# Changes to an antibody Fv against a Streptomyces transferase

The target, a transferase from Streptomyces: MHDQRERTGPAHAEVAEVWPRDGRIRVIGHAVGAPSGTGTLVVRLRGAEDTELRLPAEGRDTRFEAAVPLAELAAATPDGERVWDLYLAPDGHDGTLRLGRHLDDVRGKKKIFTYPAQRAAGREFEPYYTVQDNLSIACDRGGGR

The starting Fv, with VH and VL each numbered sequentially: VH: QVQLQESGPGLVKPSETLSLTCTVSGFTDIDLKIHWVRQAPGKGLEWLGVINLKGKTIYNTPFTSRLTISVDTSKNQFSLKLSSVTAADTAVYYCARMSDDAFDHWGQGTLVTVSS VL: EIVLTQSPDFQSVTPKEKVTITCRASQSVITELHWYQQKPDQSPKLLIKHATILESGIPSRFSGSGSGTDFTLTINSLEAEDAATYYCQQSKDYPLTFGQGTKLEIK

This is the structural model for those sequences.
């Protein structure tokens, strides 16, 4: 574990695919700097210290797959424009790995990897990449825009 | 912790190329990006561009024809070159890095004066 | 490009008073809005990230609020050391942009 981190940089969860459809946001990727992708997808409300959803992450080797049900997300999202940040908590690993897309050579990921928004319970949810190429979910971006 | 230090000549003649180096110490990781920001005397902050460890860049639109940002990972050095400078390019130049999408580490800045 | 407009441009204030500085974005930045303090001859210093989250080591008299297009930095009991220029900055989209700055002076 520690040796791989030193050779490849800090641990993270590398996103391969995002499927925002059917009332959920499904993510597929690989744990980097951890031995397994099996564990928990942790979805944390930005700016709210103790608000998170924990969802199963199914893994094989370092590969993981998880889904965020929008009904649960909507029920937990306070009023206003909000952001949820995504992390993987692999079984047997101390701490969490931020989901991001760092290992390909595509620059400007915010403008190239765009995803459709979905509505749930009167709220609009859209996965997006931050300026640091990490995966987040916006709620009611631009007042519903 | 990450530390950043800018260096380069303090005086550049008009029409020549401004060349600066940012040396990064502490730690280089997979998501490290180095941003360049400048501040003309008495003016506000202006973002110039960003580079990642693979050398991929994004430049602010007014600078796309004059600005080159590069990296030498063997030396942990990031370089900025701005060609065809005028007095309007006189500024303090900073390199900075982000954590949680915000600039949490800045170099001390280096003043570059463009003067004949 | 997202333009950030701060108000006021400068303000002369008395110690221990409450100070508010506003930042208005030309389009929504959700909560991707950050605040910096810059004292004379120093680099900018991060105060608040993501509109409301106080950076480690920053005194609790600083706070931030807002989302979307309207944001506020508050200093609840101004101290003399808070004389500085304050900038908002958005990281929602490239190019990254800063507000024009708000200079606070002590009376």
């Amino acid at each position: 574990m520690h040796d791989q981190r030193e050779r490849t940089g800090p641990a993270h969860a590398e996103v391969a695919e995002v499927w925002p459809r059917d009332g959920r946001i499904r993510v597929i990727g690989h744990a980097v700097g951890a031995p397994s992708g099996t564990g928990t997808l942790v979805v944390r409300l930005r700016g709210a210290e103790d608000t998170e959803l924990r969802l199963p992450a199914e893994g094989r080797d370092t590969r993981f797959e998880a889904a965020v049900p929008l009904a649960e997300l909507a029920a937990a999202t306070p009023d206003g424009e909000r952001v949820w940040d995504l992390y993987l908590a692999p079984d047997g690993h101390d701490g969490t790995l931020r989901l991001g897309r760092h290992l390909d050579d595509v620059r400007g990921k915010k403008k190239i990897f765009t995803y459709p928004a979905q509505r749930a319970a009167g709220r609009e949810f859209e996965p997006y990449y931050t300026v640091q190429d990490n995966l987040s979910i916006a709620c009611d971006r631009g007042g519903g825009r | 912790q990450v530390q950043l230090q800018e260096s380069g000549p303090g005086l550049v003649k008009p029409s020549e190329t401004l060349s600066l180096t940012c040396t990064v110490s502490g730690f280089t990781d997979i998501d490290l990006k180095i941003h360049w920001v400048r501040q003309a005397p008495g003016k506000g902050l202006e973002w110039l561009g960003v580079i990642n460890l693979k050398g991929k860049t994004i430049y602010n639109t007014p600078f796309t024809s004059r600005l080159t940002i590069s990296v030498d990972t063997s030396k942990n050095q990031f370089s900025l070159k701005l060609s065809s400078v005028t007095a309007a390019d006189t500024a303090v130049y900073y390199c900075a890095r982000m954590s949680d999408d915000a600039f949490d580490h800045w170099g001390q800045g280096t003043l570059v004066t463009v003067s004949s | 490009e997202i333009v950030l407009t701060q108000s006021p441009d400068f303000q002369s204030v008395t110690p221990k008073e409450k100070v508010t500085i506003t930042c208005r974005a030309s389009q929504s930045v959700i909560t991707e809005l950050h605040w910096y303090q810059q004292k004379p001859d120093q680099s900018p210093k991060l105060l608040i990230k993501h509109a409301t989250i106080l950076e480690s080591g920053i005194p609790s008299r600083f706070s931030g609020s807002g989302s979307g297009t309207d944001f506020t930095l508050t200093i609840n009991s101004l101290e003399a050391e808070d004389a500085a220029t304050y900038y908002c900055q958005q990281s929602k989209d490239y190019p990254l942009t800063f507000g024009q700055g708000t200079k606070l002076e002590i009376k």

All structures and binding outcomes here come from computation, not experiment.

## VL E32W/I53D

In the starting Fv, the first reference, VL E32 forms a salt bridge with target R46 and a hydrogen bond to target Y128, while VL I53 rests against target G47. Substituting tryptophan and aspartate is predicted to weaken binding greatly, and no reliable complex emerges. Losing the charge pair with R46 is a plausible cause, although neither change is tested alone.

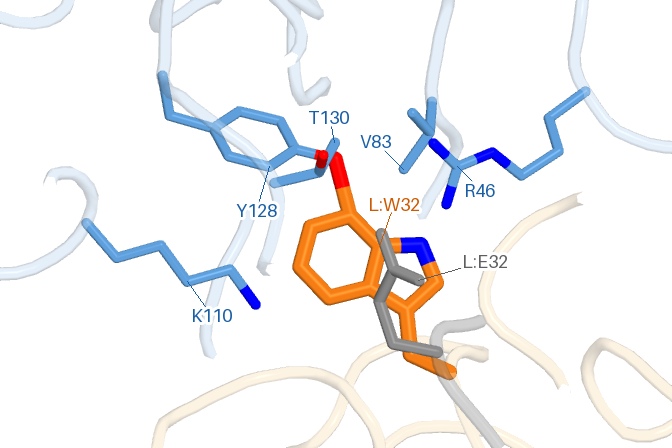
VL E32W near target R46 and Y128, with the old side chain gray, the new one orange and target residues blue. In every panel, a dashed line is a polar contact in that particular model; some don't hold up in repeat predictions, and the text doesn't count them.

## VH S99Y

VH S99, which only grazes target Q132, becomes tyrosine. The design ranks about level with the reference and is not kept. The tyrosine hydrogen-bonds to the backbone of target R5, but VH K54 loses its bond to target D104, so gains and losses may cancel.

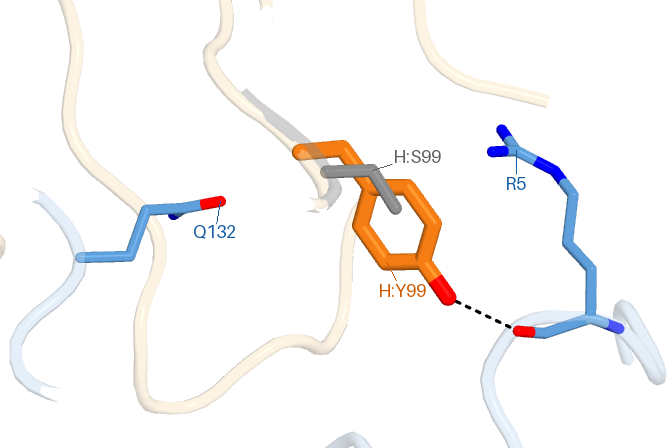
VH S99Y with target R5 and Q132.

## VH T57Y and VL T31W/H50W

Aromatic residues replace VH T57, whose backbone bonds to target R107; VL T31, which skims target R46, E81 and V83; and VL H50, which hydrogen-bonds to R46. The design ranks worse. All three rings find packing partners, but the hydrogen bonds to R107 and R46 disappear, suggesting that bulk substitutes poorly for polar contacts here.

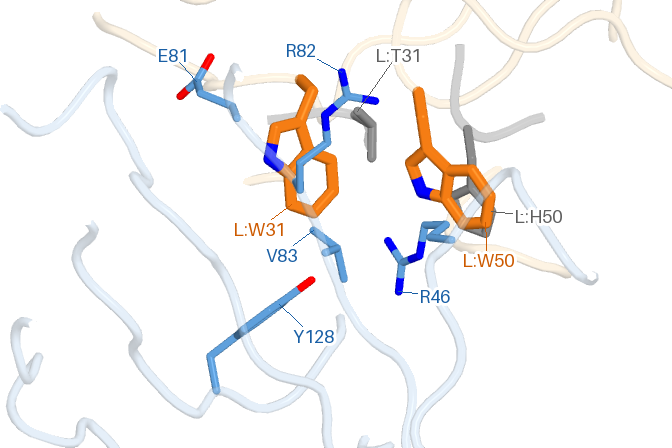
VL T31W/H50W with target R46, E81 and V83.

## VH I30W

Tryptophan replaces VH I30, which lies against target H12 and L103. Predicted affinity hardly moves, and the reference stays. The ring covers target G9, P10, H12 and H102 and bonds to the P10 backbone, perhaps only offsetting the lost contacts with target L103 and D104.

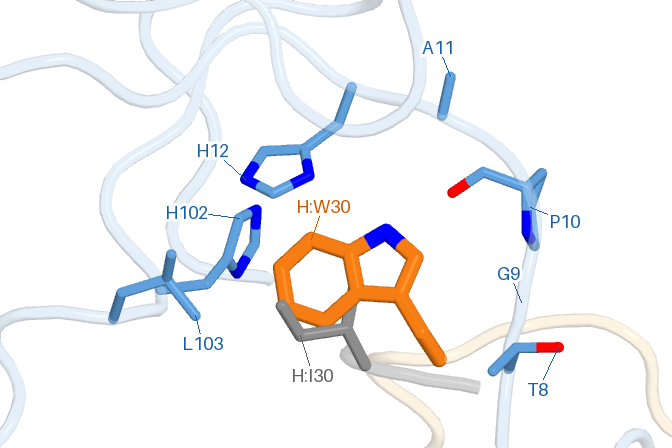
VH I30W with target P10, H12, H102 and L103.

## VH K56D/D101I and VL D93W

VH K56 leans on target R107, while VH D101 and VL D93 form salt bridges with target R46 and K110, respectively. Changing all three is expected to reduce affinity sharply. The Fv can no longer be placed with confidence, possibly because basic target residues lose their acidic partners.

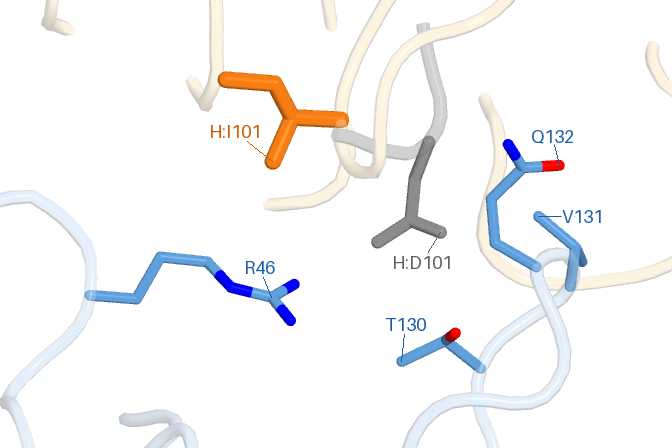
VH D101I with target R46, T130, V131 and Q132.

## VH D31N/K33W/K56I

VH D31 touches target H102, and VH K56 touches target R107. VH K33 pairs with target D133 and bonds to the backbone of target V131. Together the changes are predicted to strengthen binding, and this design becomes the reference.

VH W33 now lies against target Q132 and D133, VH N31 bonds to the Q132 backbone, and VH I56 scarcely reaches R107. A broad ring and an amide that donates a hydrogen bond may together outweigh the lost salt bridge.

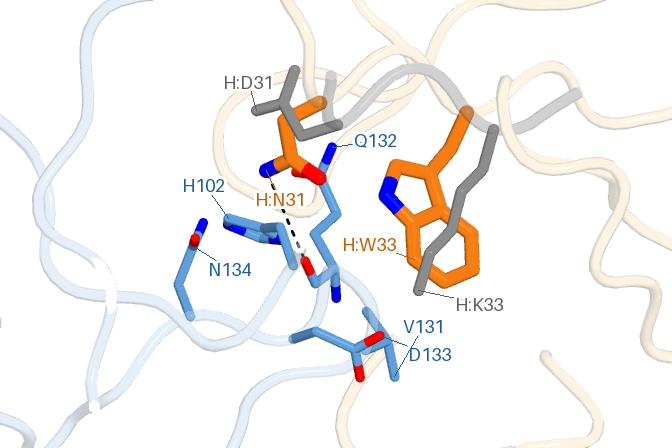
VH D31N/K33W with target H102, Q132 and D133.

## VH S99Y and VL I53T

Tyrosine again replaces VH S99 near target Q132, while threonine replaces VL I53 against target G47. The design ranks better, and both changes carry forward. Neither new residue makes much contact, and VL E32 settles against target R46 while losing its bond to target Y128. These contacts do not clearly explain the gain.

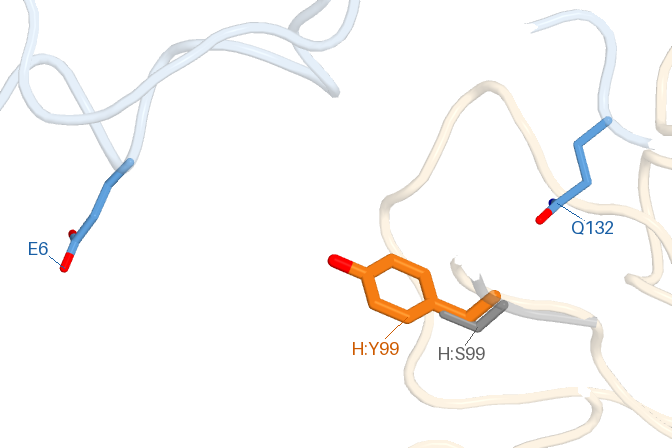
VH S99Y with target E6 and Q132.

## VH T28S

VH T28, in marginal contact with target P10, becomes serine. Predicted binding is essentially unchanged, so threonine stays. Serine is equally peripheral, which suggests that the methyl group contributes little.

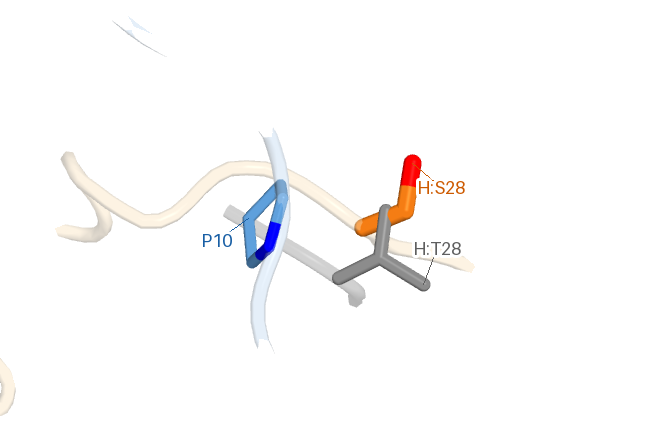
VH T28S with target P10.

## VH M98W and VL T52Y/D93A

VH M98 sits against target V131 and Q132, VL T52 brushes target G47, and VL D93 pairs with target K110. The design that replaces them ranks far worse and yields no dependable pose. Crowding by the tryptophan or loss of the salt bridge could be responsible.

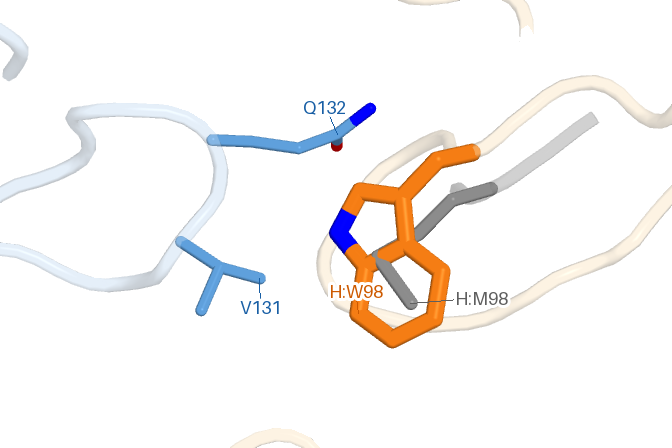
VH M98W with target V131 and Q132.

## VH M98L

VH M98, beside target V131 and Q132, now changes alone to leucine. Affinity is expected to stay about the same, and methionine is retained. Leucine gives up V131 but keeps the packing and backbone bond with Q132, so a medium-sized hydrophobic residue appears sufficient.

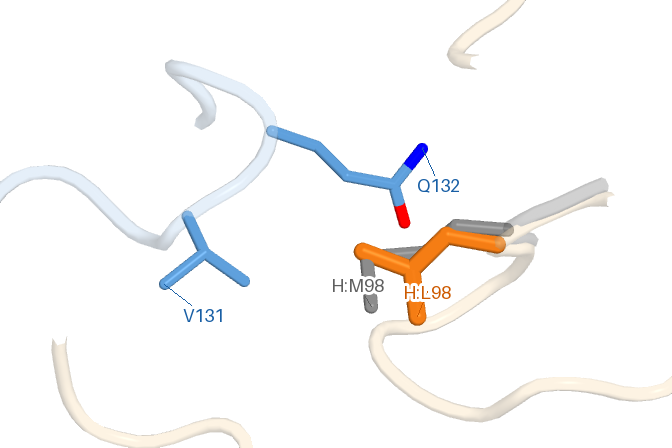
VH M98L with target V131 and Q132.

## VH W33K

VH W33, resting on target Q132 and D133, reverts to lysine. The reversal is predicted to weaken binding. Lysine recovers its D133 salt bridge and its bond to target V131, but VH N31 loses its bonds to target Q132 and N134. This single change supports keeping tryptophan, which may both pack well and help position VH N31.

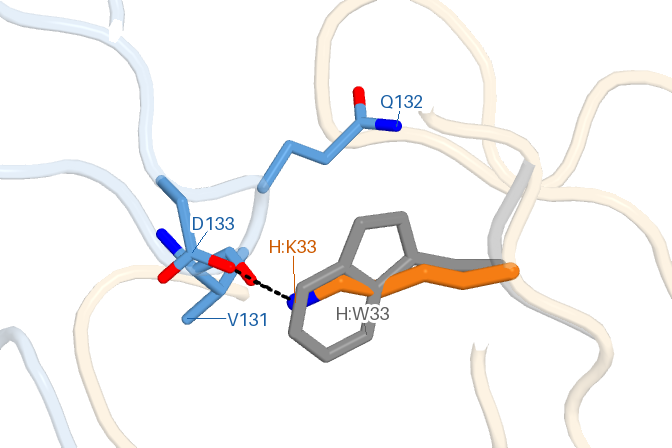
VH W33K with target V131, Q132 and D133.

## VL K92L

VL K92 bonds through its backbone to target K110, and its positive charge lies close to target R141. Leucine here is expected to enhance affinity and enters the reference. It keeps the backbone bond and meets target Y128, while neighbouring VL D93 gains a salt bridge with R141. Relief of charge repulsion, together with the new packing, probably explains the gain.

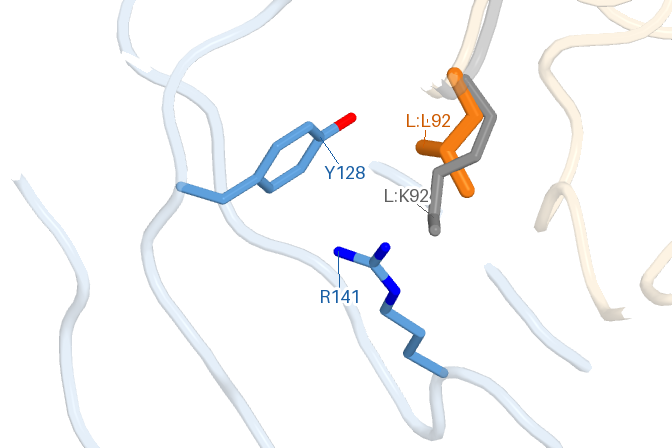
VL K92L with target Y128 and R141.

## VH N31T/I56V and VL S28N

VH N31 hydrogen-bonds to target Q132 and N134, VH I56 lightly touches target V106 and R107, and VL S28 bonds to target E81. With all three changed, the design ranks worse. VH V56 packs against R107 and VL N28 keeps the E81 bond, but VH T31 offers only packing, on target H12 and H102. The missing amide bonds may matter, as may the lost bridge between VL D93 and target R141.

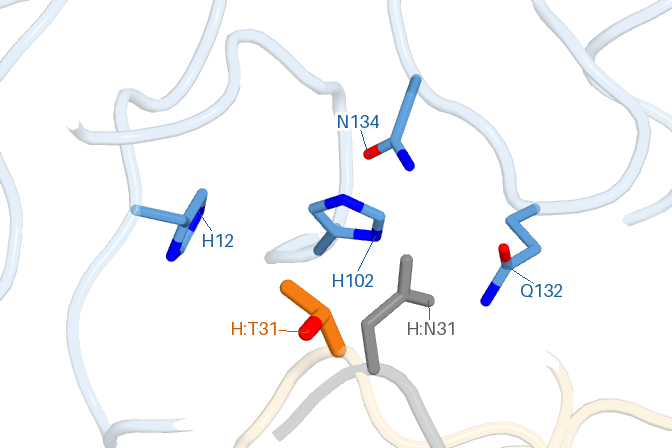
VH N31T with target H12, H102, Q132 and N134.

## VH I56A and VL Y94F

VH I56 sits at the edge of target V106 and R107, while VL Y94 touches target V131 and bonds to its backbone. Trimming both leaves the ranking much the same, and the reference stands. VH A56 has no stable contact, whereas VL F94 still covers V131, suggesting that the hydroxyl is dispensable.

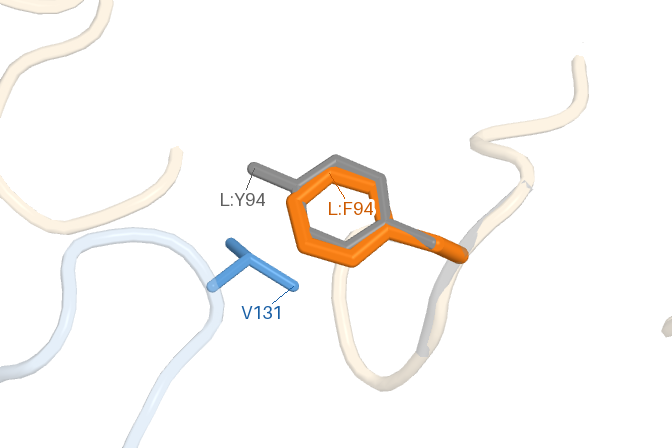
VL Y94F with target V131.

## VH D101S and VL S91K

VH D101 pairs with target R46 and contacts target T130, V131 and Q132, while VL S91 just reaches V131. Serine and lysine in their place are predicted to weaken binding severely, leaving no trustworthy pose. Removing an acid and adding a base probably suits the surroundings of R46 poorly, although the two effects cannot be separated.

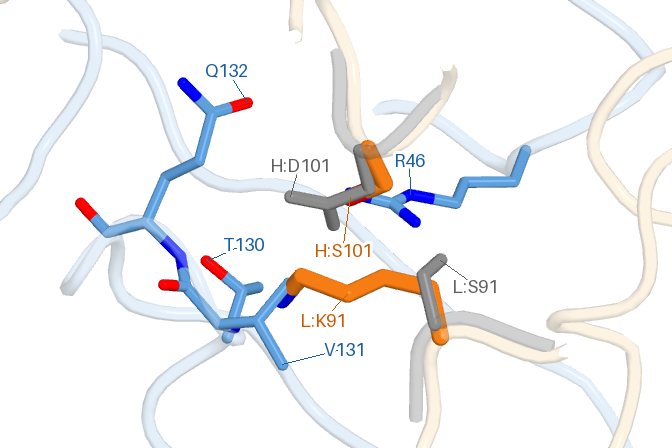
VH D101S and VL S91K, laid onto the reference's pose, with target R46, T130, V131 and Q132.

## VL I30W

VL I30, nestled against target E81, R82, V83 and R141, becomes tryptophan. This change is expected to reduce affinity greatly. The ring additionally reaches target Y128 and A138 and bonds to E81, yet VL S28 loses its E81 bond and VL E32 its packing on target R46. The larger side chain may displace its neighbours, though the contacts only partly explain so large a loss.

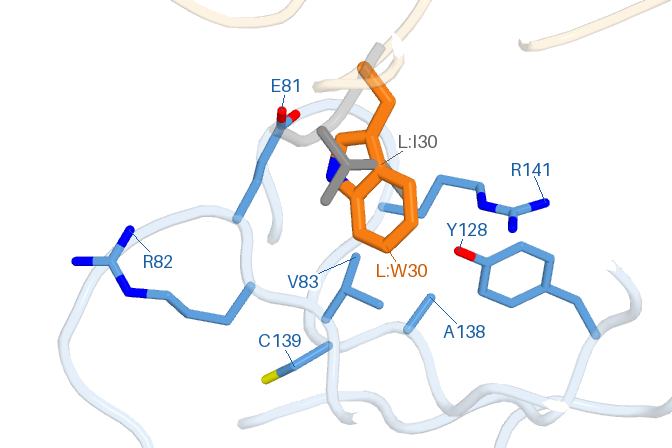
VL I30W with target E81, R82, V83, Y128 and R141.

## The final design

The best design carries VH D31N/K33W/K56I/S99Y and VL I53T/K92L. It ranks far better than the start, and its interface is predicted with confidence.

Its sequence: VH: QVQLQESGPGLVKPSETLSLTCTVSGFTDINLWIHWVRQAPGKGLEWLGVINLKGITIYNTPFTSRLTISVDTSKNQFSLKLSSVTAADTAVYYCARMYDDAFDHWGQGTLVTVSS VL: EIVLTQSPDFQSVTPKEKVTITCRASQSVITELHWYQQKPDQSPKLLIKHATTLESGIPSRFSGSGSGTDFTLTINSLEAEDAATYYCQQSLDYPLTFGQGTKLEIK

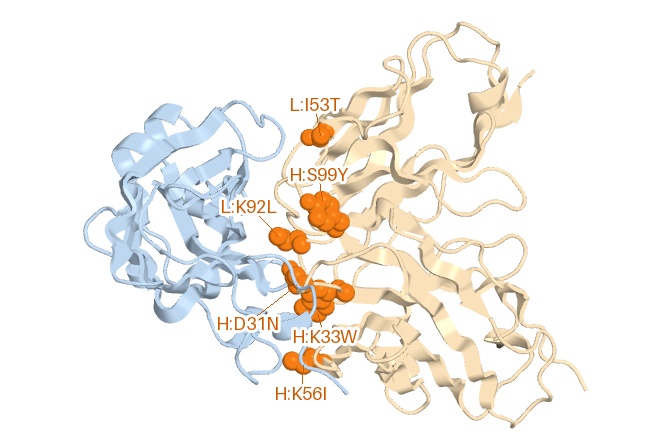
The final complex, with the target pale blue, the binder pale orange and the changed side chains as orange spheres.

Around target V131 to N134, the predictions favor tryptophan at VH 33, a hydrogen-bonding amide at VH 31 and a medium-sized hydrophobic residue at VH 98, with either tyrosine or phenylalanine at VL 94. They also favor acidic and polar partners for the target's basic residues: VH D100, VH D101, VL E32 and VL H50 at R46, and VL D93 at K110 and R141. Beside R141, leucine suits VL 92 better than lysine does.

The predictions argue against removing VL E32, VL D93 or VH D101, although each is lost only alongside other changes. They also discourage adding bulk merely to gain contact, most clearly at VL 30, where compact isoleucine ranks far above tryptophan.